A helical protein surface that mixes aromatic and aliphatic side chains with amides and charges poses a double problem for a binder, which must cover the nonpolar patches while finding partners for the polar groups it takes out of water. The surface in this case belonged to UDP-N-acetylglucosamine--peptide N-acetylglucosaminyltransferase SPINDLY from Salvia splendens, and the binder was a nanobody of 113 residues. Every structure and every effect on binding described here came from computation, and none was measured.

The target sequence, possibly a single domain of the protein: MYQKALKADPTYKLAAECLAIVLTDLGTSLKLAGNTQEGIQKYYEAVKIDPHYDPAYYNLGVVYSEMMQYDTTLNCYEKAAIERPMYVEAYCNMGVIYKNRGDLESAIAYV

The starting nanobody: QVQLQESGGGLVQPGGSLRLSCAASGTIDDNYLMGWYRQAPGKERELVASIIVDVRLDYAESVEGRFTISRDNVKNTLYLQMNSLKPEDTAMYYCRDEPSGSWGQGTQVTVSS

Folding the sequences together gives this model.
Amino acid sequence: MYQKALKADPTYKLAAECLAIVLTDLGTSLKLAGNTQEGIQKYYEAVKIDPHYDPAYYNLGVVYSEMMQYDTTLNCYEKAAIERPMYVEAYCNMGVIYKNRGDLESAIAYV
Amino acid sequence: QVQLQESGGGLVQPGGSLRLSCAASGTIDDNYLMGWYRQAPGKERELVASIIVDVRLDYAESVEGRFTISRDNVKNTLYLQMNSLKPEDTAMYYCRDEPSGSWGQGTQVTVSS
């Protein structure tokens, strides 16, 4: 309720976008430093602040792919692609996962 | 670690409704992204609905408008309200806590004419 009213404010939207960028960058730094779970938490905090910030969804997909959690990877890449319809990297990576599962119909849909 | 327990599946006629529940262990901050998946006989497991920290709900096209995902943060319970059920919705339904990778044991939903 109160968050919807705040999100209508253009100043809040700009601030949220800036904070989401910072949180996502922090998440990547934590992941690269070996603190993968803390990095993931920062990506989710970025999504909480700006639900439309596609780089956070994409980076979640990357980290879950590195952990071989491919169901979660697909979930995250799909969300990134919803927010950014020409997200070639996300579509290509989803296609590879489906191909490796033998679901060629879905894999072709994302090429 | 997160433990998940699904319930609410059953046998239902086409057009009927079911409400699935998934009790999750841990705190609300540990369950940022949760999802409902289903696996029909002979098919791959597929994402049906997902929720991110109460701010984003996403649905597979095949269930959009018929299924509603929700979460009770006090009970730490994930729900899937399934309306207008069709025979193609027949599957084992699983909840998942995406950050931990944990799966529930699943609950069977059978829609038969």

Residues are numbered sequentially along each chain, without an antibody numbering scheme. In each round a script made one replacement in the parent sequence, meaning the best design up to that point.

Round 1 tested P99S in CDR3, and predicted binding was much weaker. The binder's Pro99 had rested against the target's Tyr44, whereas the serine variant could not be placed on the target with confidence. Proline offers a nonpolar ring and restrains the backbone, and either property may have mattered in this parent.

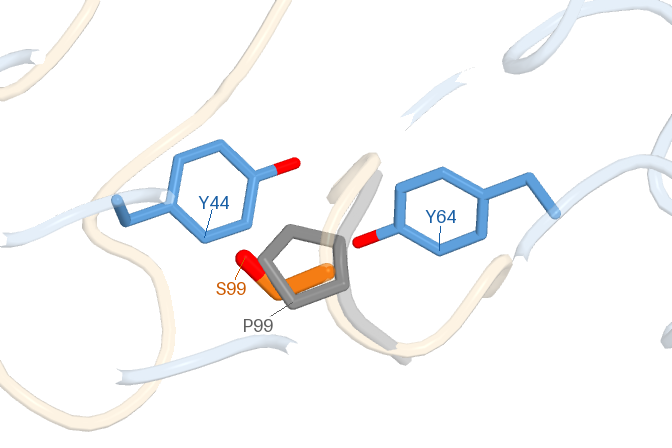
P99S laid onto the earlier pose, with the old side chain in gray, the new one in orange and target residues Tyr44 and Tyr64 in blue. Here and below, any dashes link polar atoms that lie close in one sampled model; only those that persist from model to model count as bonds in the text.

Y32D, in CDR1, scored below the parent in round 2. The binder's Tyr32 had also lain against the target's Tyr44, and with aspartate there the model found no reliable arrangement. A short, charged side chain was probably a poor substitute for an aromatic ring beside another ring.

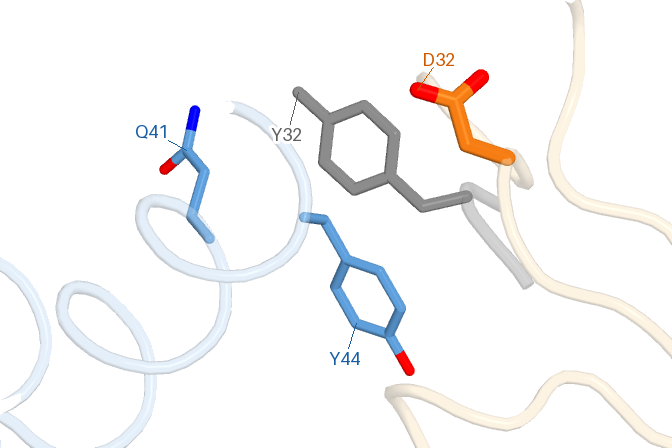
Y32D superimposed on the earlier pose, near target residues Gln41 and Tyr44.

Round 3 returned to CDR3 with P99F, which weakened predicted binding. Phenylalanine might in principle have taken over the proline's contact with the target's Tyr44, but the resulting complex was uncertain. Nonpolar character alone was apparently insufficient at this position.

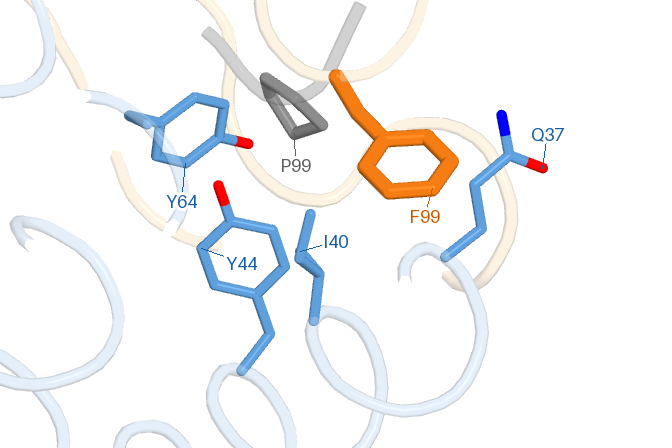
P99F with target residues Gln37, Ile40, Tyr44 and Tyr64.

In round 4, R56W in CDR2 scored far below the parent. The binder's Arg56 had formed a salt bridge with the target's Glu83, hydrogen-bonded to Tyr57 and to the backbone at Pro51 and Lys79, and lain along Tyr57, Lys79 and Glu83. Tryptophan gave no dependable pose, plausibly because its rigid, neutral ring could not reproduce the reach and charge of arginine.

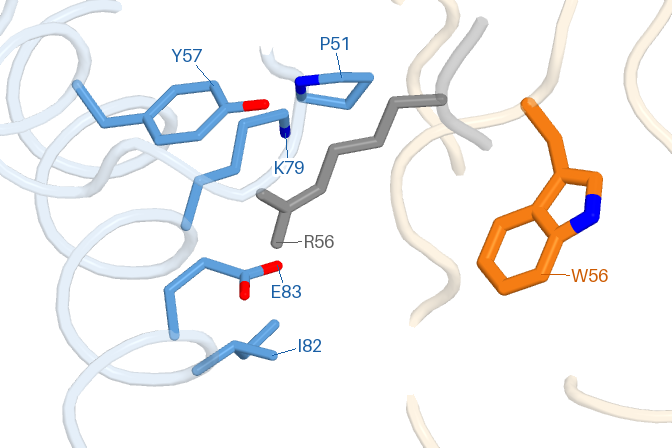
R56W placed on the earlier pose, among target residues Pro51, Tyr57, Lys79, Ile82 and Glu83.

Predicted binding was also much weaker with L33K, the CDR1 replacement of round 5. The binder's Leu33 had packed against the target's Tyr44 and Asn75, while the lysine variant did not dock convincingly. Bringing a charge into this contact would probably have meant stripping it of water without adequate compensation.

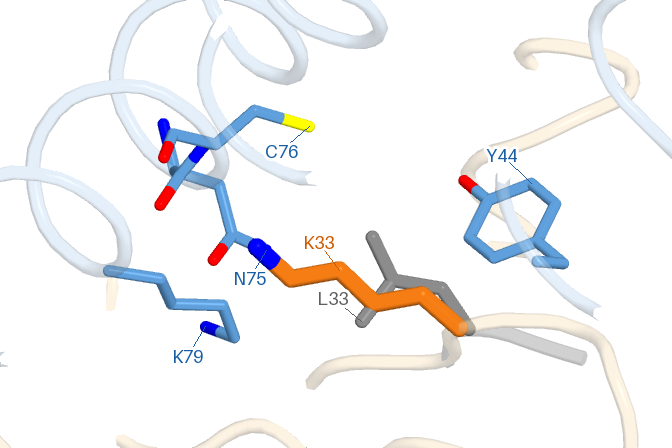
L33K overlaid on the earlier pose, with target residues Tyr44, Asn75, Cys76 and Lys79.

Round 6 introduced I52D in CDR2, and the variant scored far below the parent. The binder's Ile52 had nestled against the target's Val47, Tyr57 and Lys79; no trustworthy complex emerged with aspartate. Although lysine ends in a positive charge, its stem is hydrocarbon, and together with the valine and tyrosine it seems to have presented a nonpolar patch.

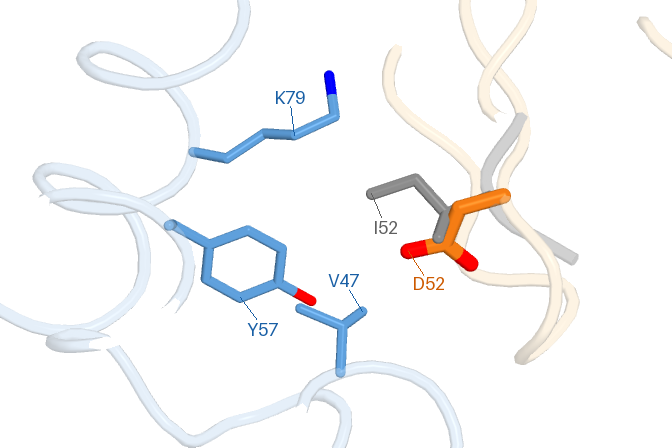
I52D set on the earlier pose, beside target residues Val47, Tyr57 and Lys79.

L33E followed in round 7, with much weaker predicted binding. The leucine's packing on the target's Tyr44 and Asn75 again gave way to an unresolved binding mode. Since lysine and glutamate had fared alike, the difficulty appeared to be charge of either sign.

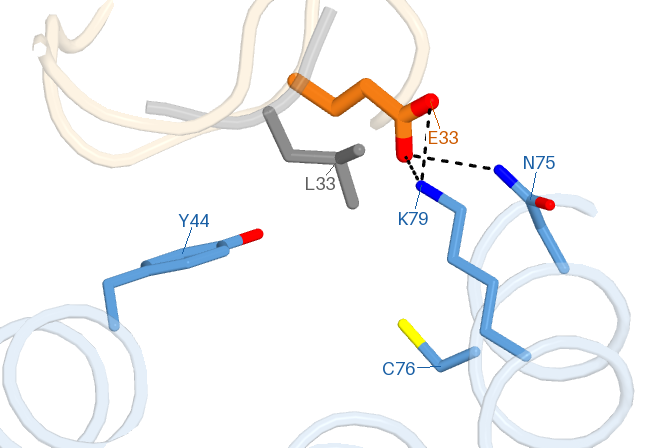
L33E with target residues Tyr44, Asn75, Cys76 and Lys79.

In round 8, G101D in CDR3 scored below the parent. The binder's Gly101 had only grazed the target's Gln69, and the aspartate variant had no well-defined position. So slight a contact did not explain the result, though the loop may have needed glycine's backbone freedom.

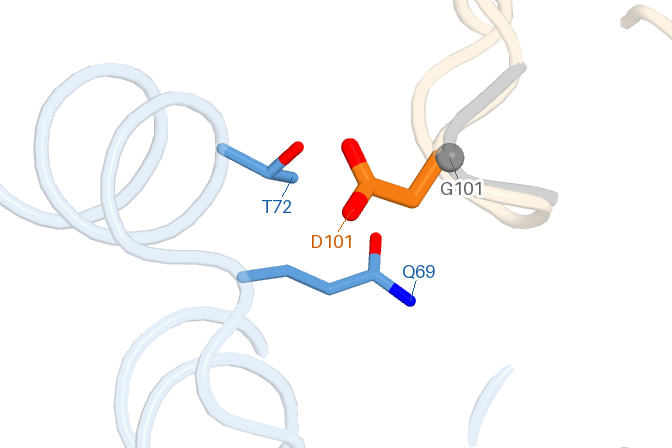
G101D laid onto the earlier pose, near target residues Gln69 and Thr72.

Round 9 made the CDR2 replacement S50E, and predicted binding became much weaker. The binder's Ser50 had hydrogen-bonded to the target's Lys79. Glutamate might have paired with that lysine, yet the model could not settle on a complex. The longer side chain may have lacked room, and the binder's Asp58 already supplied the lysine with a counter-charge.

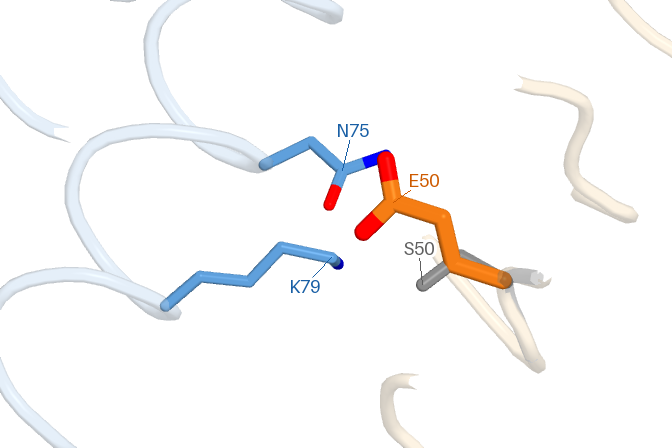
S50E superimposed on the earlier pose, with target residues Asn75 and Lys79.

S50N, in round 10, likewise scored far below the parent. Asparagine is neutral and could in principle have inherited the hydrogen bond to the target's Lys79, but its variant was not reliably placed either. This pointed to size or bonding geometry as a constraint beyond charge.

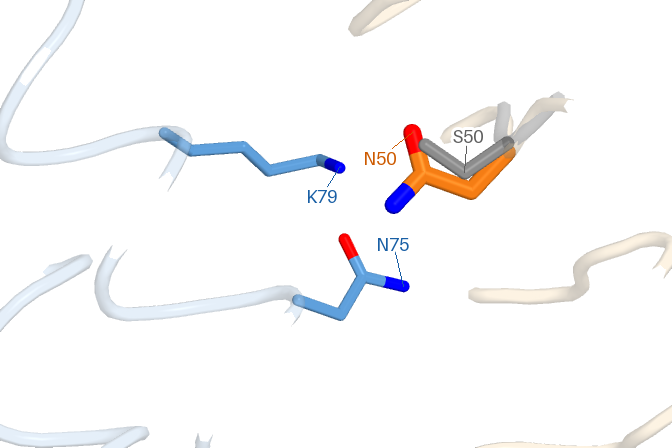
S50N placed on the earlier pose, beside target residues Asn75 and Lys79.

With R56A in round 11, predicted binding was much weaker. Alanine removed the groups that had engaged the target's Pro51, Tyr57, Lys79 and Glu83, and left the docking uncertain. Because a small side chain fared as poorly as tryptophan, lost interactions were a likelier common cause than crowding.

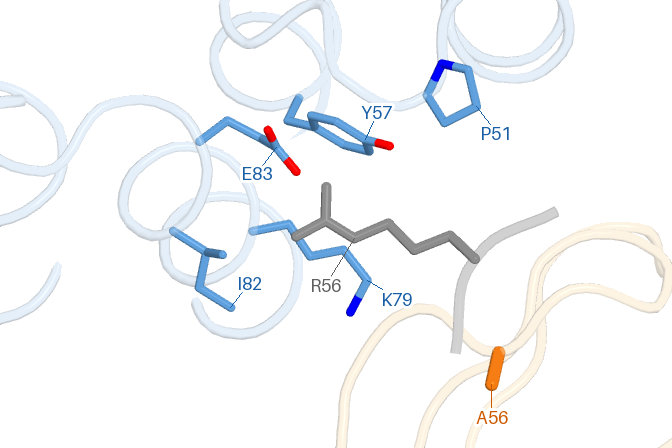
R56A overlaid on the earlier pose, among target residues Pro51, Tyr57, Lys79, Ile82 and Glu83.

Round 12 tested L33F, which strengthened predicted binding. Phenylalanine kept the leucine's contacts with the target's Tyr44 and Asn75 and extended to Cys76 and Lys79. Elsewhere, the binder's Asn31 gained a hydrogen bond to the target's Lys48, and the binder's Pro99 ceased to pack on Tyr44. A broader uncharged side chain apparently filled this space better, consistent with the poor showing of lysine and glutamate. The variant became the parent sequence.

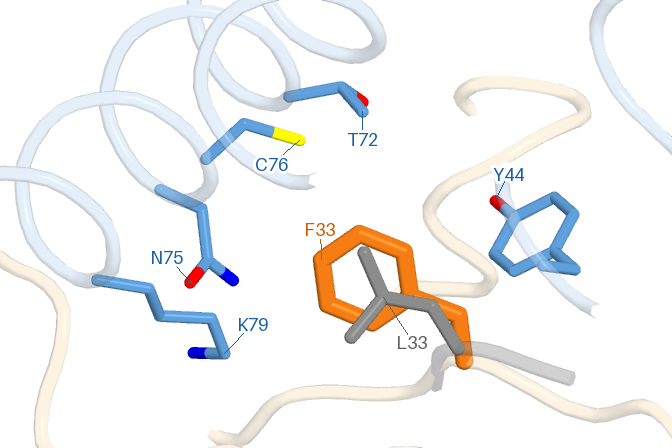
L33F with target residues Tyr44, Thr72, Asn75, Cys76 and Lys79.

P99S was tried again in round 13, now alongside Phe33, and scored above the parent. In this background the proline had lain against the target's Tyr64, whereas serine only brushed Tyr44 and Tyr64. The binder's Phe33 gained contact with the target's Thr72, its Val53 with Tyr44 and its Val55 with Lys48, while its Asn31 lost the bond to Lys48. Serine's own contacts did not account for the gain; a more flexible loop may have let the rest of the interface settle once Phe33 was there to support it. The replacement that had been so costly in round 1 was carried forward.

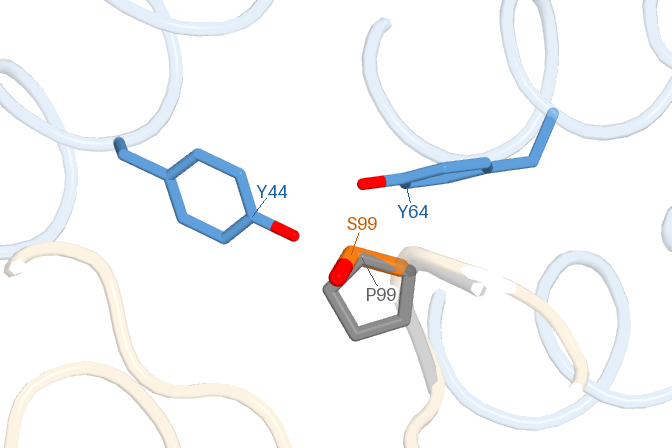
P99S with target residues Tyr44 and Tyr64.

In round 14, R56M scored far below the new parent. The arginine had still bonded to the target's Glu83, Tyr57 and Pro51 backbone, and methionine yielded no credible arrangement. Its long, flexible chain resembles the stem of arginine, which suggested that the charged, hydrogen-bonding tip was what it lacked.

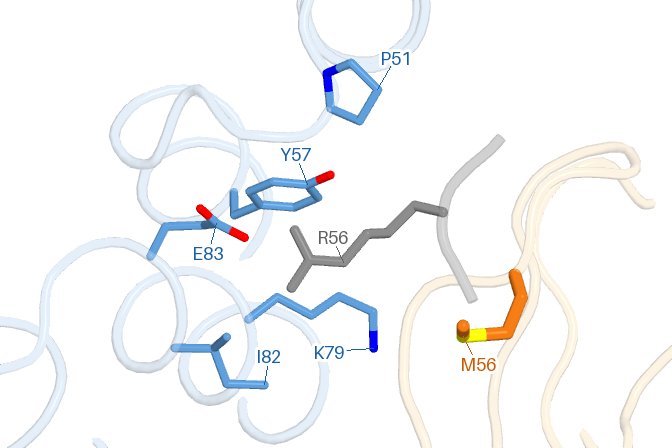
R56M set on the earlier pose, with target residues Pro51, Tyr57, Lys79, Ile82 and Glu83.

R56S gave weaker predicted binding in round 15. Serine hydrogen-bonded to the target's Tyr57 and Lys79 and stayed against Tyr57, but the Glu83 salt bridge and the Pro51 backbone bond were gone. The binder's Ser50 and Asp58 also lost their bonds to Lys79, and its Val55 left Lys48. New contacts, from the binder's Val53 to the target's Val47 and from its Ser99 to Tyr44, did not make up the difference. The hydroxyl seems to have preserved part of arginine's polar role, perhaps explaining the milder loss.

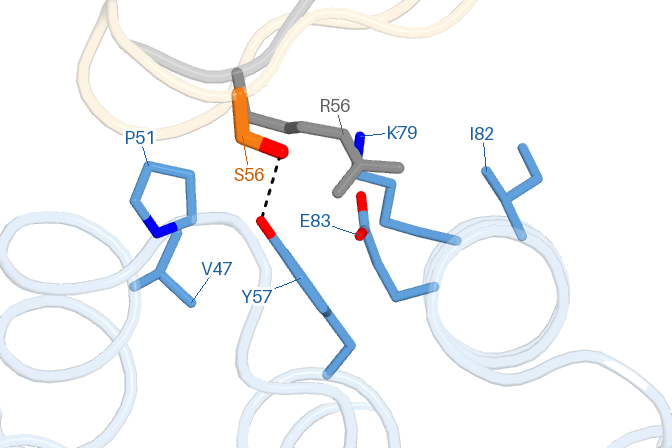
R56S with target residues Val47, Pro51, Tyr57, Lys79, Ile82 and Glu83.

Round 16 brought S50G and much weaker predicted binding. In this parent the binder's Ser50 had hydrogen-bonded to both Asn75 and Lys79 of the target; without it, the complex was poorly defined. Taken with the glutamate and asparagine variants, this implied a need for a side chain both small and polar.

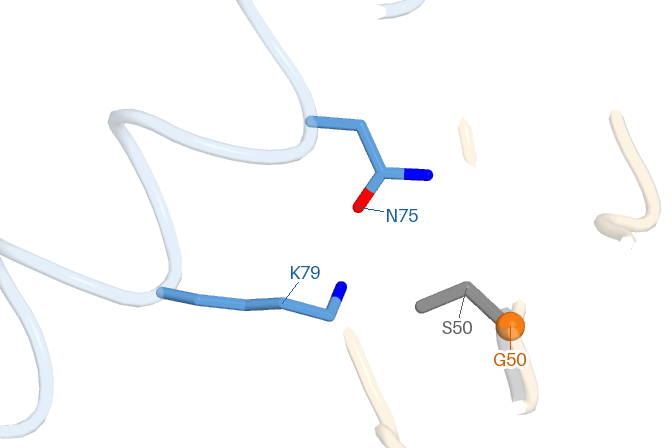
S50G laid onto the earlier pose, near target residues Asn75 and Lys79.

R56L, in round 17, scored far below the parent. Leucine could offer neither a charge to the target's Glu83 nor hydrogen bonds to Tyr57 and the Pro51 backbone, and its variant found no convincing fit. As with methionine, hydrocarbon packing seemed unable to stand in for those interactions.

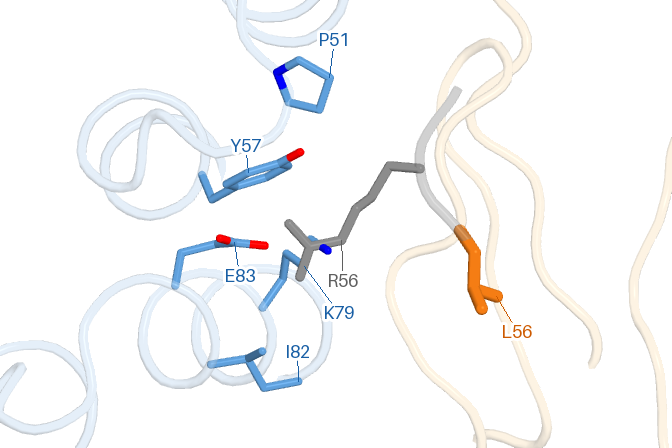
R56L among target residues Pro51, Tyr57, Lys79, Ile82 and Glu83.

In round 18, V55W in CDR2 left predicted binding essentially unchanged. The binder's Val55 had touched the target's Lys48 and Pro51, and tryptophan kept only Lys48. The binder's Phe33 regained contact with Lys79 and its Ser99 bonded to Tyr64, but its Val53 lost Tyr44 and Lys48, and its Arg56 no longer packed on Glu83. These shifts may have roughly cancelled, and valine was retained.

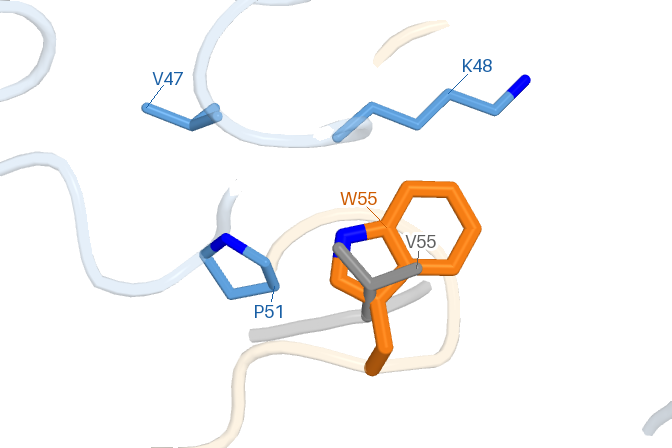
V55W with target residues Val47, Lys48 and Pro51.

Round 19 tested S99N, and predicted binding was stronger. Where serine had made only glancing contact with the target's Tyr44 and Tyr64, asparagine hydrogen-bonded to Gln37 and Tyr64 and packed against Tyr64. The binder's Phe33 also reached Tyr64 and its Val55 reached Val47, while its Ile52 lost a contact with Tyr44. The amide, longer than serine and able to donate and accept hydrogen bonds, probably reached polar partners that proline and phenylalanine could not satisfy. This replacement was kept.

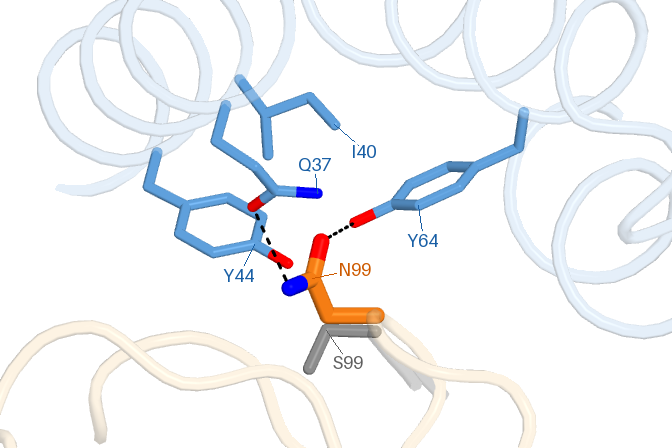
S99N with target residues Gln37, Ile40, Tyr44 and Tyr64.

The best design overall was therefore L33F/P99N. It scored far above the starting nanobody, and its interface was predicted with confidence.

Its sequence: QVQLQESGGGLVQPGGSLRLSCAASGTIDDNYFMGWYRQAPGKERELVASIIVDVRLDYAESVEGRFTISRDNVKNTLYLQMNSLKPEDTAMYYCRDENSGSWGQGTQVTVSS

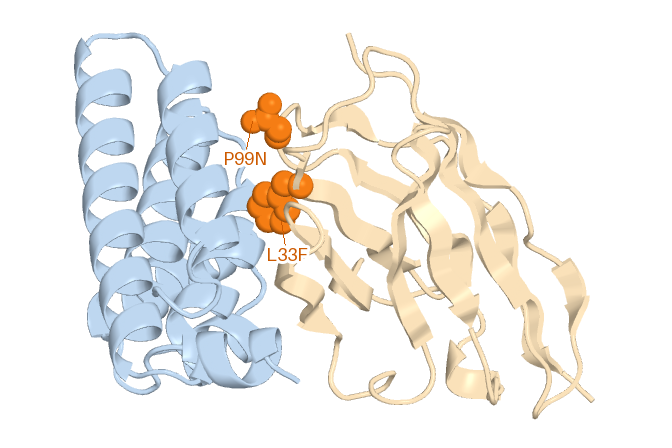
The whole final complex, with the target in pale blue, the binder in pale orange and the side chains that differ from the start as orange spheres.

The predictions favored a binder that covered this target's nonpolar surfaces and met the polar groups around them precisely. At binder position 33 they preferred an uncharged aromatic ring, spanning the target's Tyr44, Tyr64, Thr72, Asn75 and Cys76, with the binder's nonpolar Ile52 covering Val47, Tyr57 and Lys79. Position 56 called for arginine, linking the target's Glu83, Tyr57 and Pro51 backbone, and position 50 for a small hydroxyl directed at Lys79. With Phe33 in place, position 99 did best with an amide facing the target's Gln37 and Tyr64. The binder's Asp58 also paired with Lys79, and its Arg96 and Glu98 bonded to Thr72, though none of these was varied.

The predictions disfavored charge at binder position 33, aspartate at 32, 52 or 101, phenylalanine at 99 in the starting background, and every tested substitute for Ser50 or Arg56. Extra bulk at 55 brought no advantage. The opposite outcomes of P99S suggested that a preference at one position should be judged again whenever a neighbor at the interface changes.